# Changing a nanobody's loops against an acyl carrier protein

The target was an acyl carrier protein from Actinomadura: MEVSETQVLQGIGEIVEDIIGVPADGLTLDTHLVDDRGLDSLAMVELGFALEDRFGVEIAEENIKDLVVVRDMVGYVLDRAARVAS

The starting binder was a 126-residue nanobody: QVQLVESGGGSVQAGGSLRLSCAASGNIPSIRVMGWFRQAPGKEREGVAALVPGKGLTYYADSVKGRFTVSLDNAKNTVYLQMNSLKPEDTALYYCAASTKYVIYLWQNPGKYDYWGQGTQVTVSA

The two are predicted to dock like this:
Amino acid sequence: MEVSETQVLQGIGEIVEDIIGVPADGLTLDTHLVDDRGLDSLAMVELGFALEDRFGVEIAEENIKDLVVVRDMVGYVLDRAARVAS
Amino acid sequence: QVQLVESGGGSVQAGGSLRLSCAASGNIPSIRVMGWFRQAPGKEREGVAALVPGKGLTYYADSVKGRFTVSLDNAKNTVYLQMNSLKPEDTALYYCAASTKYVIYLWQNPGKYDYWGQGTQVTVSA
């Protein structure tokens, strides 16, 4: 599956809004999901599993907790998506 | 199109045990979370326990931790709620619920679940 940075960034925004129930407008690659958007450990786990479903990738739960900056989460998803395609 | 059917409710004296069952049918592979809720007369429906199939994750309300256990039998597509050390305040109509999205952050919110059973009554006498 070909997956772009823009698709993953948009996906994170939509999923975060769904998880916490408030608009996630203005989410950028430099956004801190915990400090800027208030996601706790449960919300981060849910985000990871939702990205797994959305992009058809396998995401190791233990790796999600440290991916609190959007750029790092996007990079992780793109890397996992590239592994599925190969 | 998921159907949920609860069973195992009944009357028991305080300190007793019951096991509730929730048999799922229909589009089982689409289920991401299964939860147990309860509603006592005059109160709001509240989350009791939830299970994320395939991820090995379970969640419990503080009021039932240590007393209730949720588990899954994949072969039978059935979720159980083992209720031990029952108290009169556990008296309620118990519902099984399912969602086709992961529901973790707000697992106790009934509005996050799309499929519901009809409910099974649990009555605990003092």

The site on the target was mostly helical. It mixed hydrophobic residues (Ile19, Ile20, Leu42, Ala43, Val45, Phe49 and Ala50) with acidic ones (Asp18, Asp40, Glu46, Glu52, Asp53 and Glu61), and the nanobody met it with all three binding loops, CDR1, CDR2 and CDR3. Numbering is sequential along each chain and follows no antibody scheme.

Every structure and binding outcome here was predicted, and none was measured. A script made each mutant from the parent sequence, meaning the best design up to that point.

## 1. Positions 32, 59, 102 and 104

This mutant changed arginine 32 to glutamate, tyrosine 59 to glutamine, tyrosine 102 to asparagine and isoleucine 104 to phenylalanine. Arg32 in CDR1 had formed a salt bridge with target Asp53, and Tyr59 in CDR2 had touched target Leu42. In CDR3, Tyr102 had rested on target Phe49 and Asp53, and Ile104 on target Leu42, Val45, Glu46 and Phe49.

The mutant was predicted to perform far worse than the parent sequence. No reliable pose emerged, perhaps because it combined charge repulsion with lost aromatic packing.

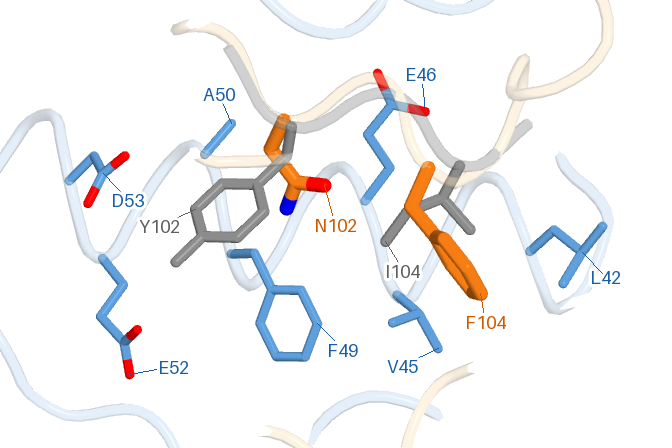
Tyrosine 102 to asparagine and isoleucine 104 to phenylalanine are laid onto the parent pose, with old side chains gray, new ones orange and target residues, including Phe49 and Asp53, blue. These views use one predicted model apiece and draw its polar contacts as dashes; the text goes by what most predictions agree on, which may be fewer bonds.

## 2. Positions 102, 103, 104 and 106

CDR3 received tyrosine 102 to glycine, valine 103 to proline, isoleucine 104 to aspartate and leucine 106 to valine. Tyr102 and Ile104 had shared target Phe49, while Val103 and Leu106 had only grazed the site.

In silico, this looked like a large downgrade. The binder could not be placed with confidence. Putting aspartate near target Glu46 may have hurt, as may altering the loop's flexibility with glycine and proline.

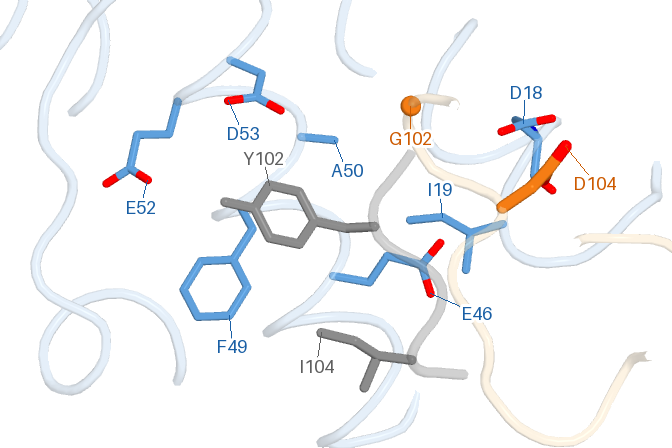
Isoleucine 104 to aspartate and tyrosine 102 to glycine are overlaid on the parent pose near target Glu46 and Phe49.

## 3. Position 102

Changing tyrosine 102 to isoleucine removed only the ring that lay against target Phe49 and Asp53.

The computed verdict was a large loss. Ile102 still met target Phe49 but no longer Asp53, suggesting that a shorter, branched side chain could not cover the same surface.

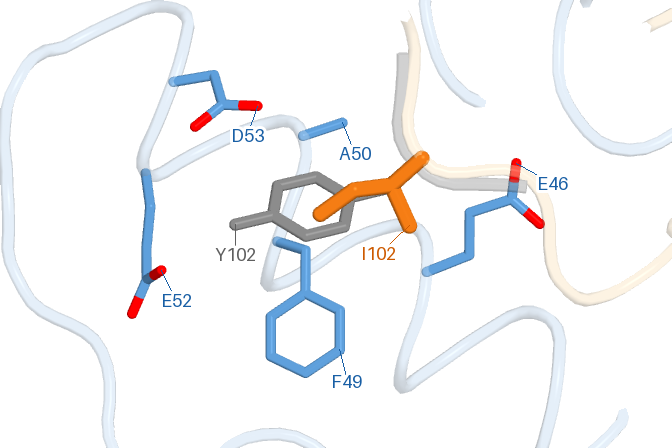
Tyrosine 102 to isoleucine appears beside target Phe49 and Asp53.

## 4. Positions 57, 102 and 103

The changes were leucine 57 to phenylalanine, tyrosine 102 to arginine and valine 103 to arginine. Leu57 in CDR2 and Tyr102 had both leaned on target Phe49, and Val103 had brushed target Glu46.

The modelled mutant fared far worse than the parent sequence, and its pose was uncertain. Extra positive charge was apparently not enough, even on an acidic surface.

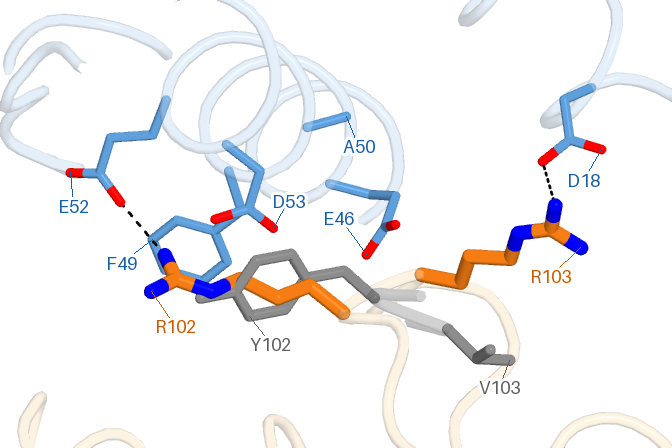
Tyrosine 102 to arginine and valine 103 to arginine appear with target Glu46, Phe49 and Asp53.

## 5. Other residues at 57, 102 and 103

The same neighbors of target Phe49 and Glu46 changed differently: leucine 57 to arginine, tyrosine 102 to tryptophan and valine 103 to tyrosine.

The prediction showed a steep downgrade, with no dependable binding geometry. Two enlarged, adjacent side chains may have crowded CDR3.

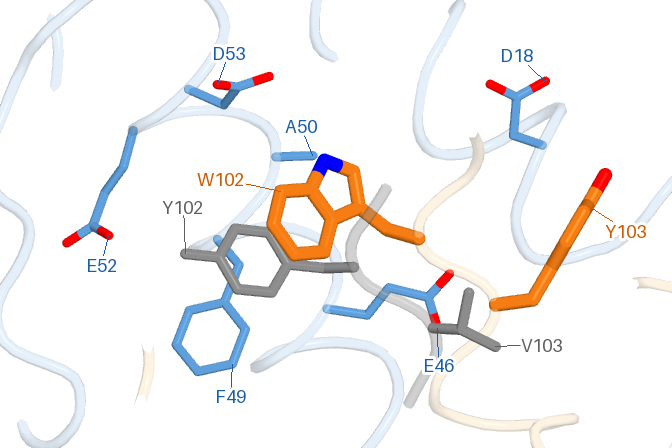
Tyrosine 102 to tryptophan and valine 103 to tyrosine appear with target Glu46 and Phe49.

## 6. Positions 54, 56, 57 and 104

This mutant combined glycine 54 to arginine, glycine 56 to alanine, leucine 57 to arginine and isoleucine 104 to leucine. Neither CDR2 glycine had made a lasting contact. Leu57 had touched target Phe49, and Ile104 had added a backbone hydrogen bond with target Glu46 to its packing.

The verdict was a predicted gain, and this mutant became the parent sequence. Arg57 stayed against target Phe49 and formed a salt bridge with target Glu61. Leu104 kept its predecessor's contacts except target Val45, while Arg54 and Ala56 made no steady ones. Elsewhere, binder Lys112 gained a salt bridge with target Asp18. The new charge pairs plausibly helped, though no change was isolated.

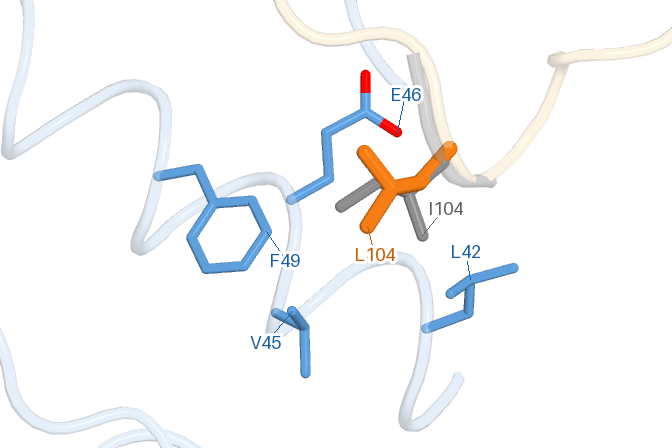
Isoleucine 104 to leucine appears among target Leu42, Val45, Glu46 and Phe49.

## 7. Positions 102, 104 and 105

Next came tyrosine 102 to lysine, leucine 104 to phenylalanine and tyrosine 105 to histidine. The first two had touched target Phe49. Tyr105 had nestled against target Ile19, Ile20, Asp40 and Ala43, with its backbone hydrogen-bonded to target Glu46.

Predicted binding was far worse than for the parent sequence. No convincing pose formed, probably because much of the CDR3 packing surface was reshaped at once.

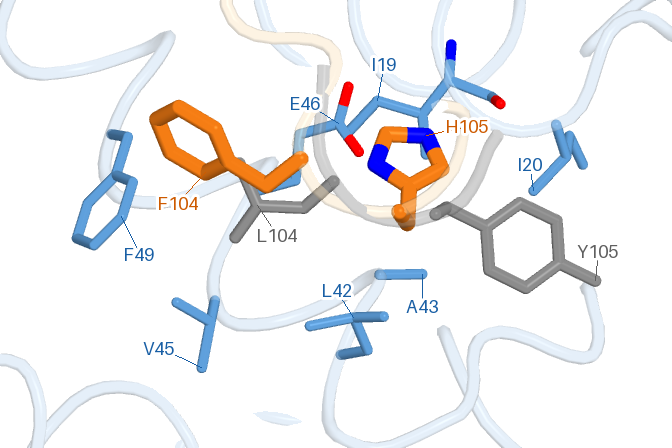
Tyrosine 105 to histidine and leucine 104 to phenylalanine are overlaid on the parent pose near target Ile19, Leu42 and Glu46.

## 8. Positions 28, 54, 57 and 104

The changes were isoleucine 28 to threonine, arginine 54 to aspartate, arginine 57 to alanine and leucine 104 to valine. Ile28 in CDR1 and Arg54 had lacked steady partners. Arg57 had engaged target Phe49 and Glu61, and Leu104 target Leu42, Glu46 and Phe49.

In silico, this was a downgrade. Val104 preserved its contacts, and binder Val52 now touched target Phe49, but Ala57 lost both partners and binder Lys112 lost its salt bridge. Poorer charge complementarity is a likely explanation.

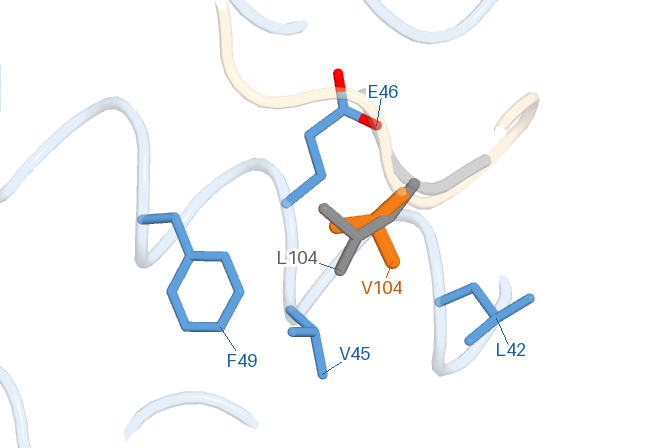
Leucine 104 to valine appears with target Leu42, Glu46 and Phe49.

## 9. Position 32

Arginine 32 to alanine shortened the side chain that had both packed against target Asp53 and paired with its charge.

The computed result was a large loss, leaving no trustworthy pose. Because the change came alone, it points to Arg32 as an anchor, probably through that salt bridge.

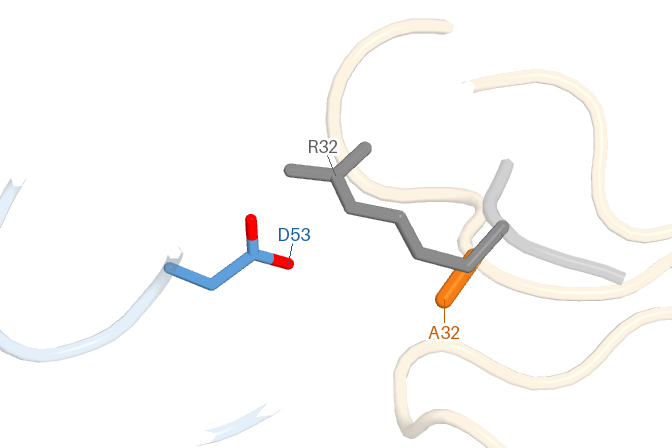
Arginine 32 to alanine appears beside target Asp53.

## 10. Position 106

Leucine 106 to arginine replaced a CDR3 residue that had only skimmed target Ile19.

The mutant was predicted to perform on par with the parent sequence and was not carried forward. Arg106 lightly touched target Ile19, Ile20 and Gly21. Meanwhile, binder Lys101 lost a salt bridge with target Asp18, and binder Tyr105 lost contact with target Ile20. Small gains and losses may have cancelled.

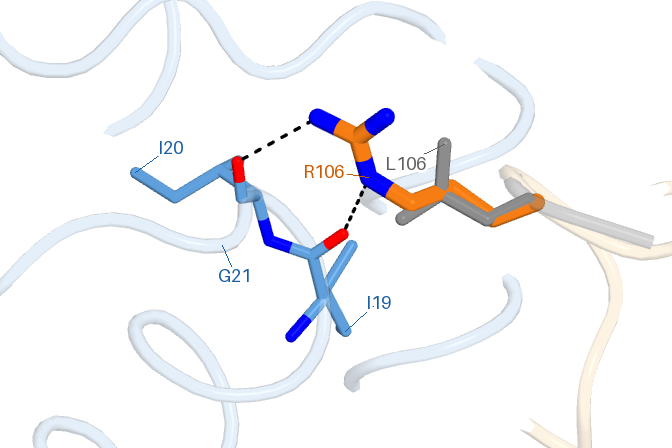
Leucine 106 to arginine appears near target Ile19, Ile20 and Gly21.

## 11. Positions 59, 102, 104 and 105

This mutant carried tyrosine 59 to lysine, tyrosine 102 to phenylalanine, leucine 104 to glycine and tyrosine 105 to valine. Together, the old residues had covered target Ile19, Leu42, Phe49 and their neighbors.

Modelling indicated a severe downgrade and left the placement unresolved. Glycine and valine presumably left hydrophobic surface uncovered, and the subtler change at 102 could not be judged separately.

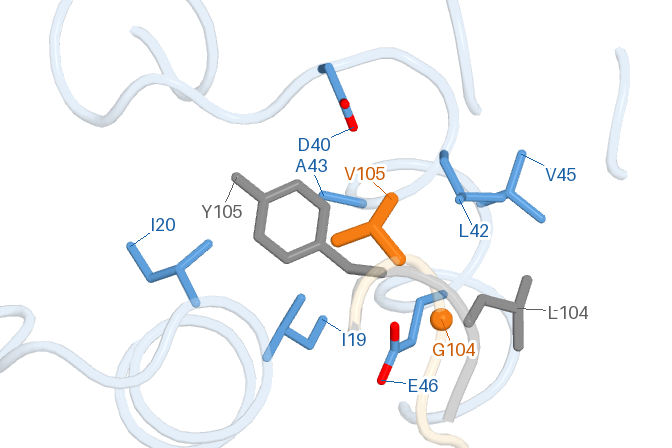
Tyrosine 105 to valine and leucine 104 to glycine are overlaid on the parent pose near target Ile19, Leu42 and Glu46.

## 12. Positions 59, 104 and 105

The changes were tyrosine 59 to glycine, leucine 104 to phenylalanine and tyrosine 105 to phenylalanine. Tyr59 and Leu104 had shared target Leu42, while Tyr105 had reached target Ile19 and Asp40.

The predicted verdict was a heavy loss, without a reliable complex. Every mutant with Phe104 so far had fared badly, hinting at limited room there, but each carried other changes too.

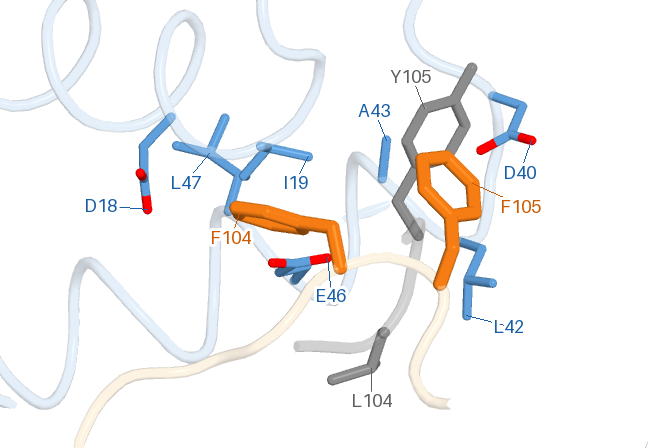
Tyrosine 105 to phenylalanine and leucine 104 to phenylalanine are overlaid on the parent pose near target Asp40, Leu42 and Glu46.

## 13. Positions 57, 102, 104 and 105

Arginine 57 to proline accompanied tyrosine 102 to glutamine, leucine 104 to isoleucine and tyrosine 105 to lysine. Arg57 had paired with target Glu61, and the CDR3 residues had packed around target Ile19, Glu46 and Phe49.

In the model, this mutant did far worse than the parent sequence and found no secure pose. Ile104 had been accommodated in the starting design, so the missing rings and the proline are likelier causes.

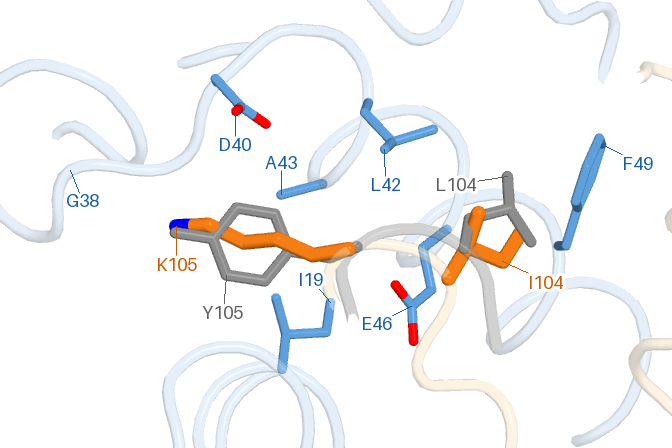
Tyrosine 105 to lysine and leucine 104 to isoleucine appear with target Asp40, Leu42 and Glu46.

## 14. Position 55

Lysine 55 to glutamate reversed a charge in CDR2. The lysine had lain against target Phe49 and formed a salt bridge with target Glu52.

In silico, it looked like a major downgrade. Glu55 sat close to target Glu61, where repulsion would be expected, and binder Lys101 lost its bridge to target Asp18. Binder Arg54 picked up both of Lys55's former partners, which apparently did not compensate.

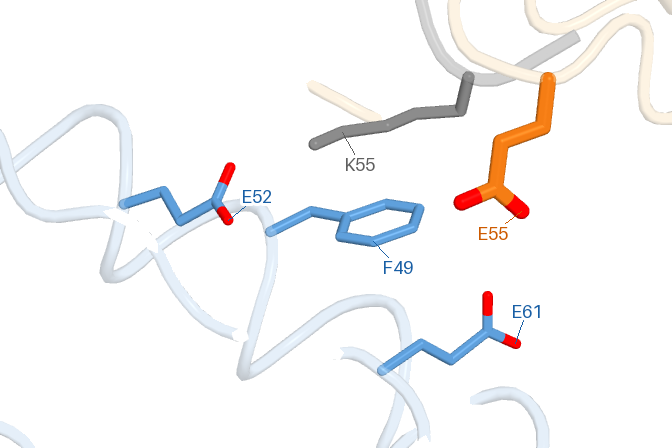
Lysine 55 to glutamate appears with target Phe49, Glu52 and Glu61.

## 15. Position 59

Tyrosine 59 to phenylalanine removed the hydroxyl from a ring resting on target Leu42.

The computed verdict was a gain, making this the new parent sequence. Phe59 kept the same contact, while binder Lys101 lost its salt bridge with target Asp18. The contacts do not explain the improvement, although a less polar ring may suit a leucine neighbor.

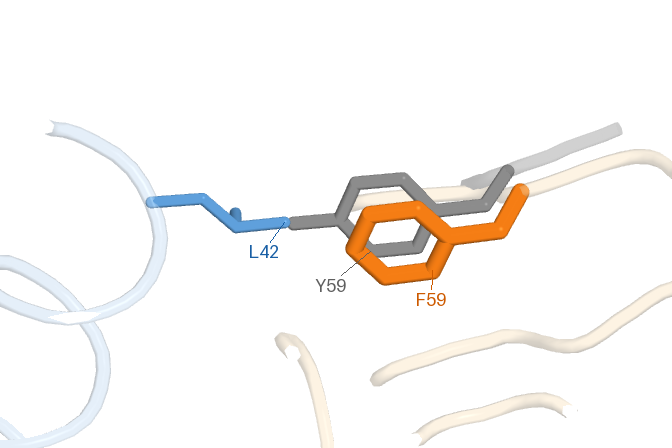
Tyrosine 59 to phenylalanine appears beside target Leu42.

## 16. Positions 32, 102, 103 and 106

This mutant combined arginine 32 to asparagine, tyrosine 102 to arginine, valine 103 to arginine and leucine 106 to isoleucine. Arg32 and Tyr102 had both engaged target Asp53, whereas Val103 and Leu106 had made only glancing contacts.

It was predicted to bind far worse than the parent sequence, with no well-defined pose. That fitted the earlier losses from replacing Arg32 or Tyr102 alone.

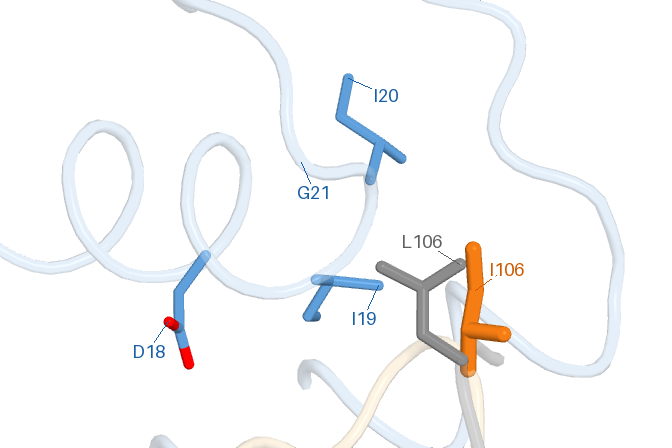
Leucine 106 to isoleucine is overlaid on the parent pose near target Ile19, Ile20 and Gly21.

## 17. Positions 57, 99 and 106

The changes were arginine 57 to tyrosine, serine 99 to asparagine and leucine 106 to arginine. In this parent, Arg57 had held only its salt bridge with target Glu61. Ser99 in CDR3 had no steady partner, and Leu106 had grazed target Ile19, Ile20 and Gly21.

The prediction showed an upgrade, and the mutant became the parent sequence. Tyr57 packed against target Leu42, Val45, Phe49 and Glu61, and hydrogen-bonded to that glutamate. Arg106 hydrogen-bonded to the backbone of target Ile19 and Ile20, while Asn99 made no lasting contact. Arg106 alone had been neutral in an earlier parent, so the tyrosine's broad packing is an appealing explanation, but its share was not isolated.

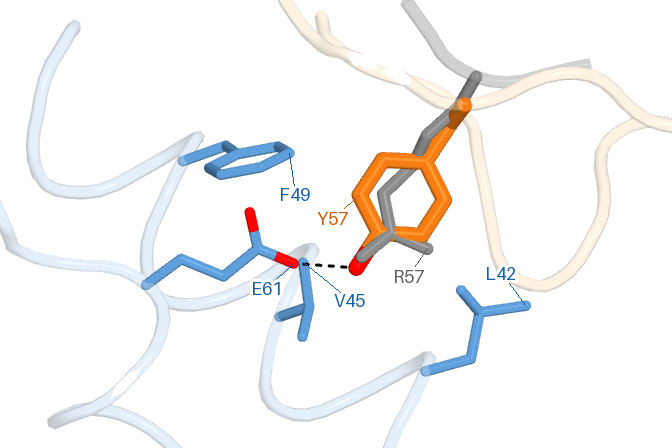
Arginine 57 to tyrosine appears among target Leu42, Val45, Phe49 and Glu61.

## 18. Positions 102, 104 and 112

CDR3 received tyrosine 102 to tryptophan, leucine 104 to glycine and lysine 112 to isoleucine. Tyr102 and Leu104 had pressed on target Phe49, and Lys112 had held target Asp18 through both its charge and its backbone.

The modelled verdict was a large loss, and the parent sequence stayed. No credible pose remained, plausibly because central packing and a salt bridge were disturbed together.

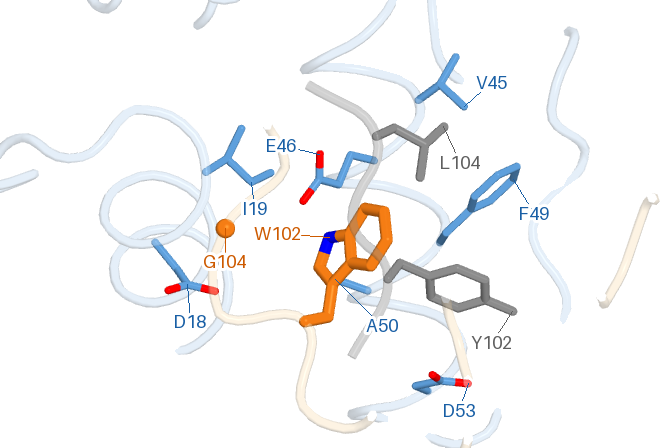
Tyrosine 102 to tryptophan and leucine 104 to glycine are overlaid on the parent pose near target Glu46, Phe49 and Asp53.

## The resulting design

Mutant 17 was the best overall, with a confidently modelled interface and far better predicted binding than the start. It carried Arg54, Ala56 and Leu104 from mutant 6, Phe59 from mutant 15, and its own Tyr57, Asn99 and Arg106.

Its sequence was: QVQLVESGGGSVQAGGSLRLSCAASGNIPSIRVMGWFRQAPGKEREGVAALVPRKAYTFYADSVKGRFTVSLDNAKNTVYLQMNSLKPEDTALYYCAANTKYVLYRWQNPGKYDYWGQGTQVTVSA

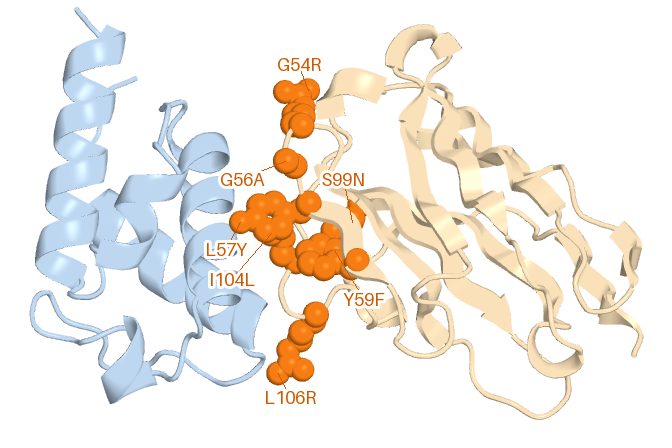
The whole final complex is shown with the target pale blue, the binder pale orange and side chains that differ from the start as orange spheres.

## What this target wants from a binder

The predictions favored aromatic and aliphatic packing over target Leu42, Val45 and Phe49. In the best design this came from binder Tyr57, which also hydrogen-bonded to target Glu61, along with Phe59, Tyr102 and Leu104. Binder Tyr105 covered target Ile19, Asp40 and Ala43, and the backbone at 104 and 105 bonded to target Glu46. Single changes supported phenylalanine at 59 and tyrosine at 102, while the preferences at 57, 104 and 105 rest on combined changes.

Around that patch, the predictions favored well-placed positive charges: binder Arg32 for target Asp53, Lys55 for target Glu52 and, less directly tested, Lys112 for target Asp18. Binder position 106 accepted either leucine or arginine.

They argued against trimming Arg32, putting an acid at 55 or replacing Tyr102, which accompanied a large predicted loss every time. More tentatively, they disfavored glycine, aspartate or phenylalanine at 104, and giving up the tyrosine at 105.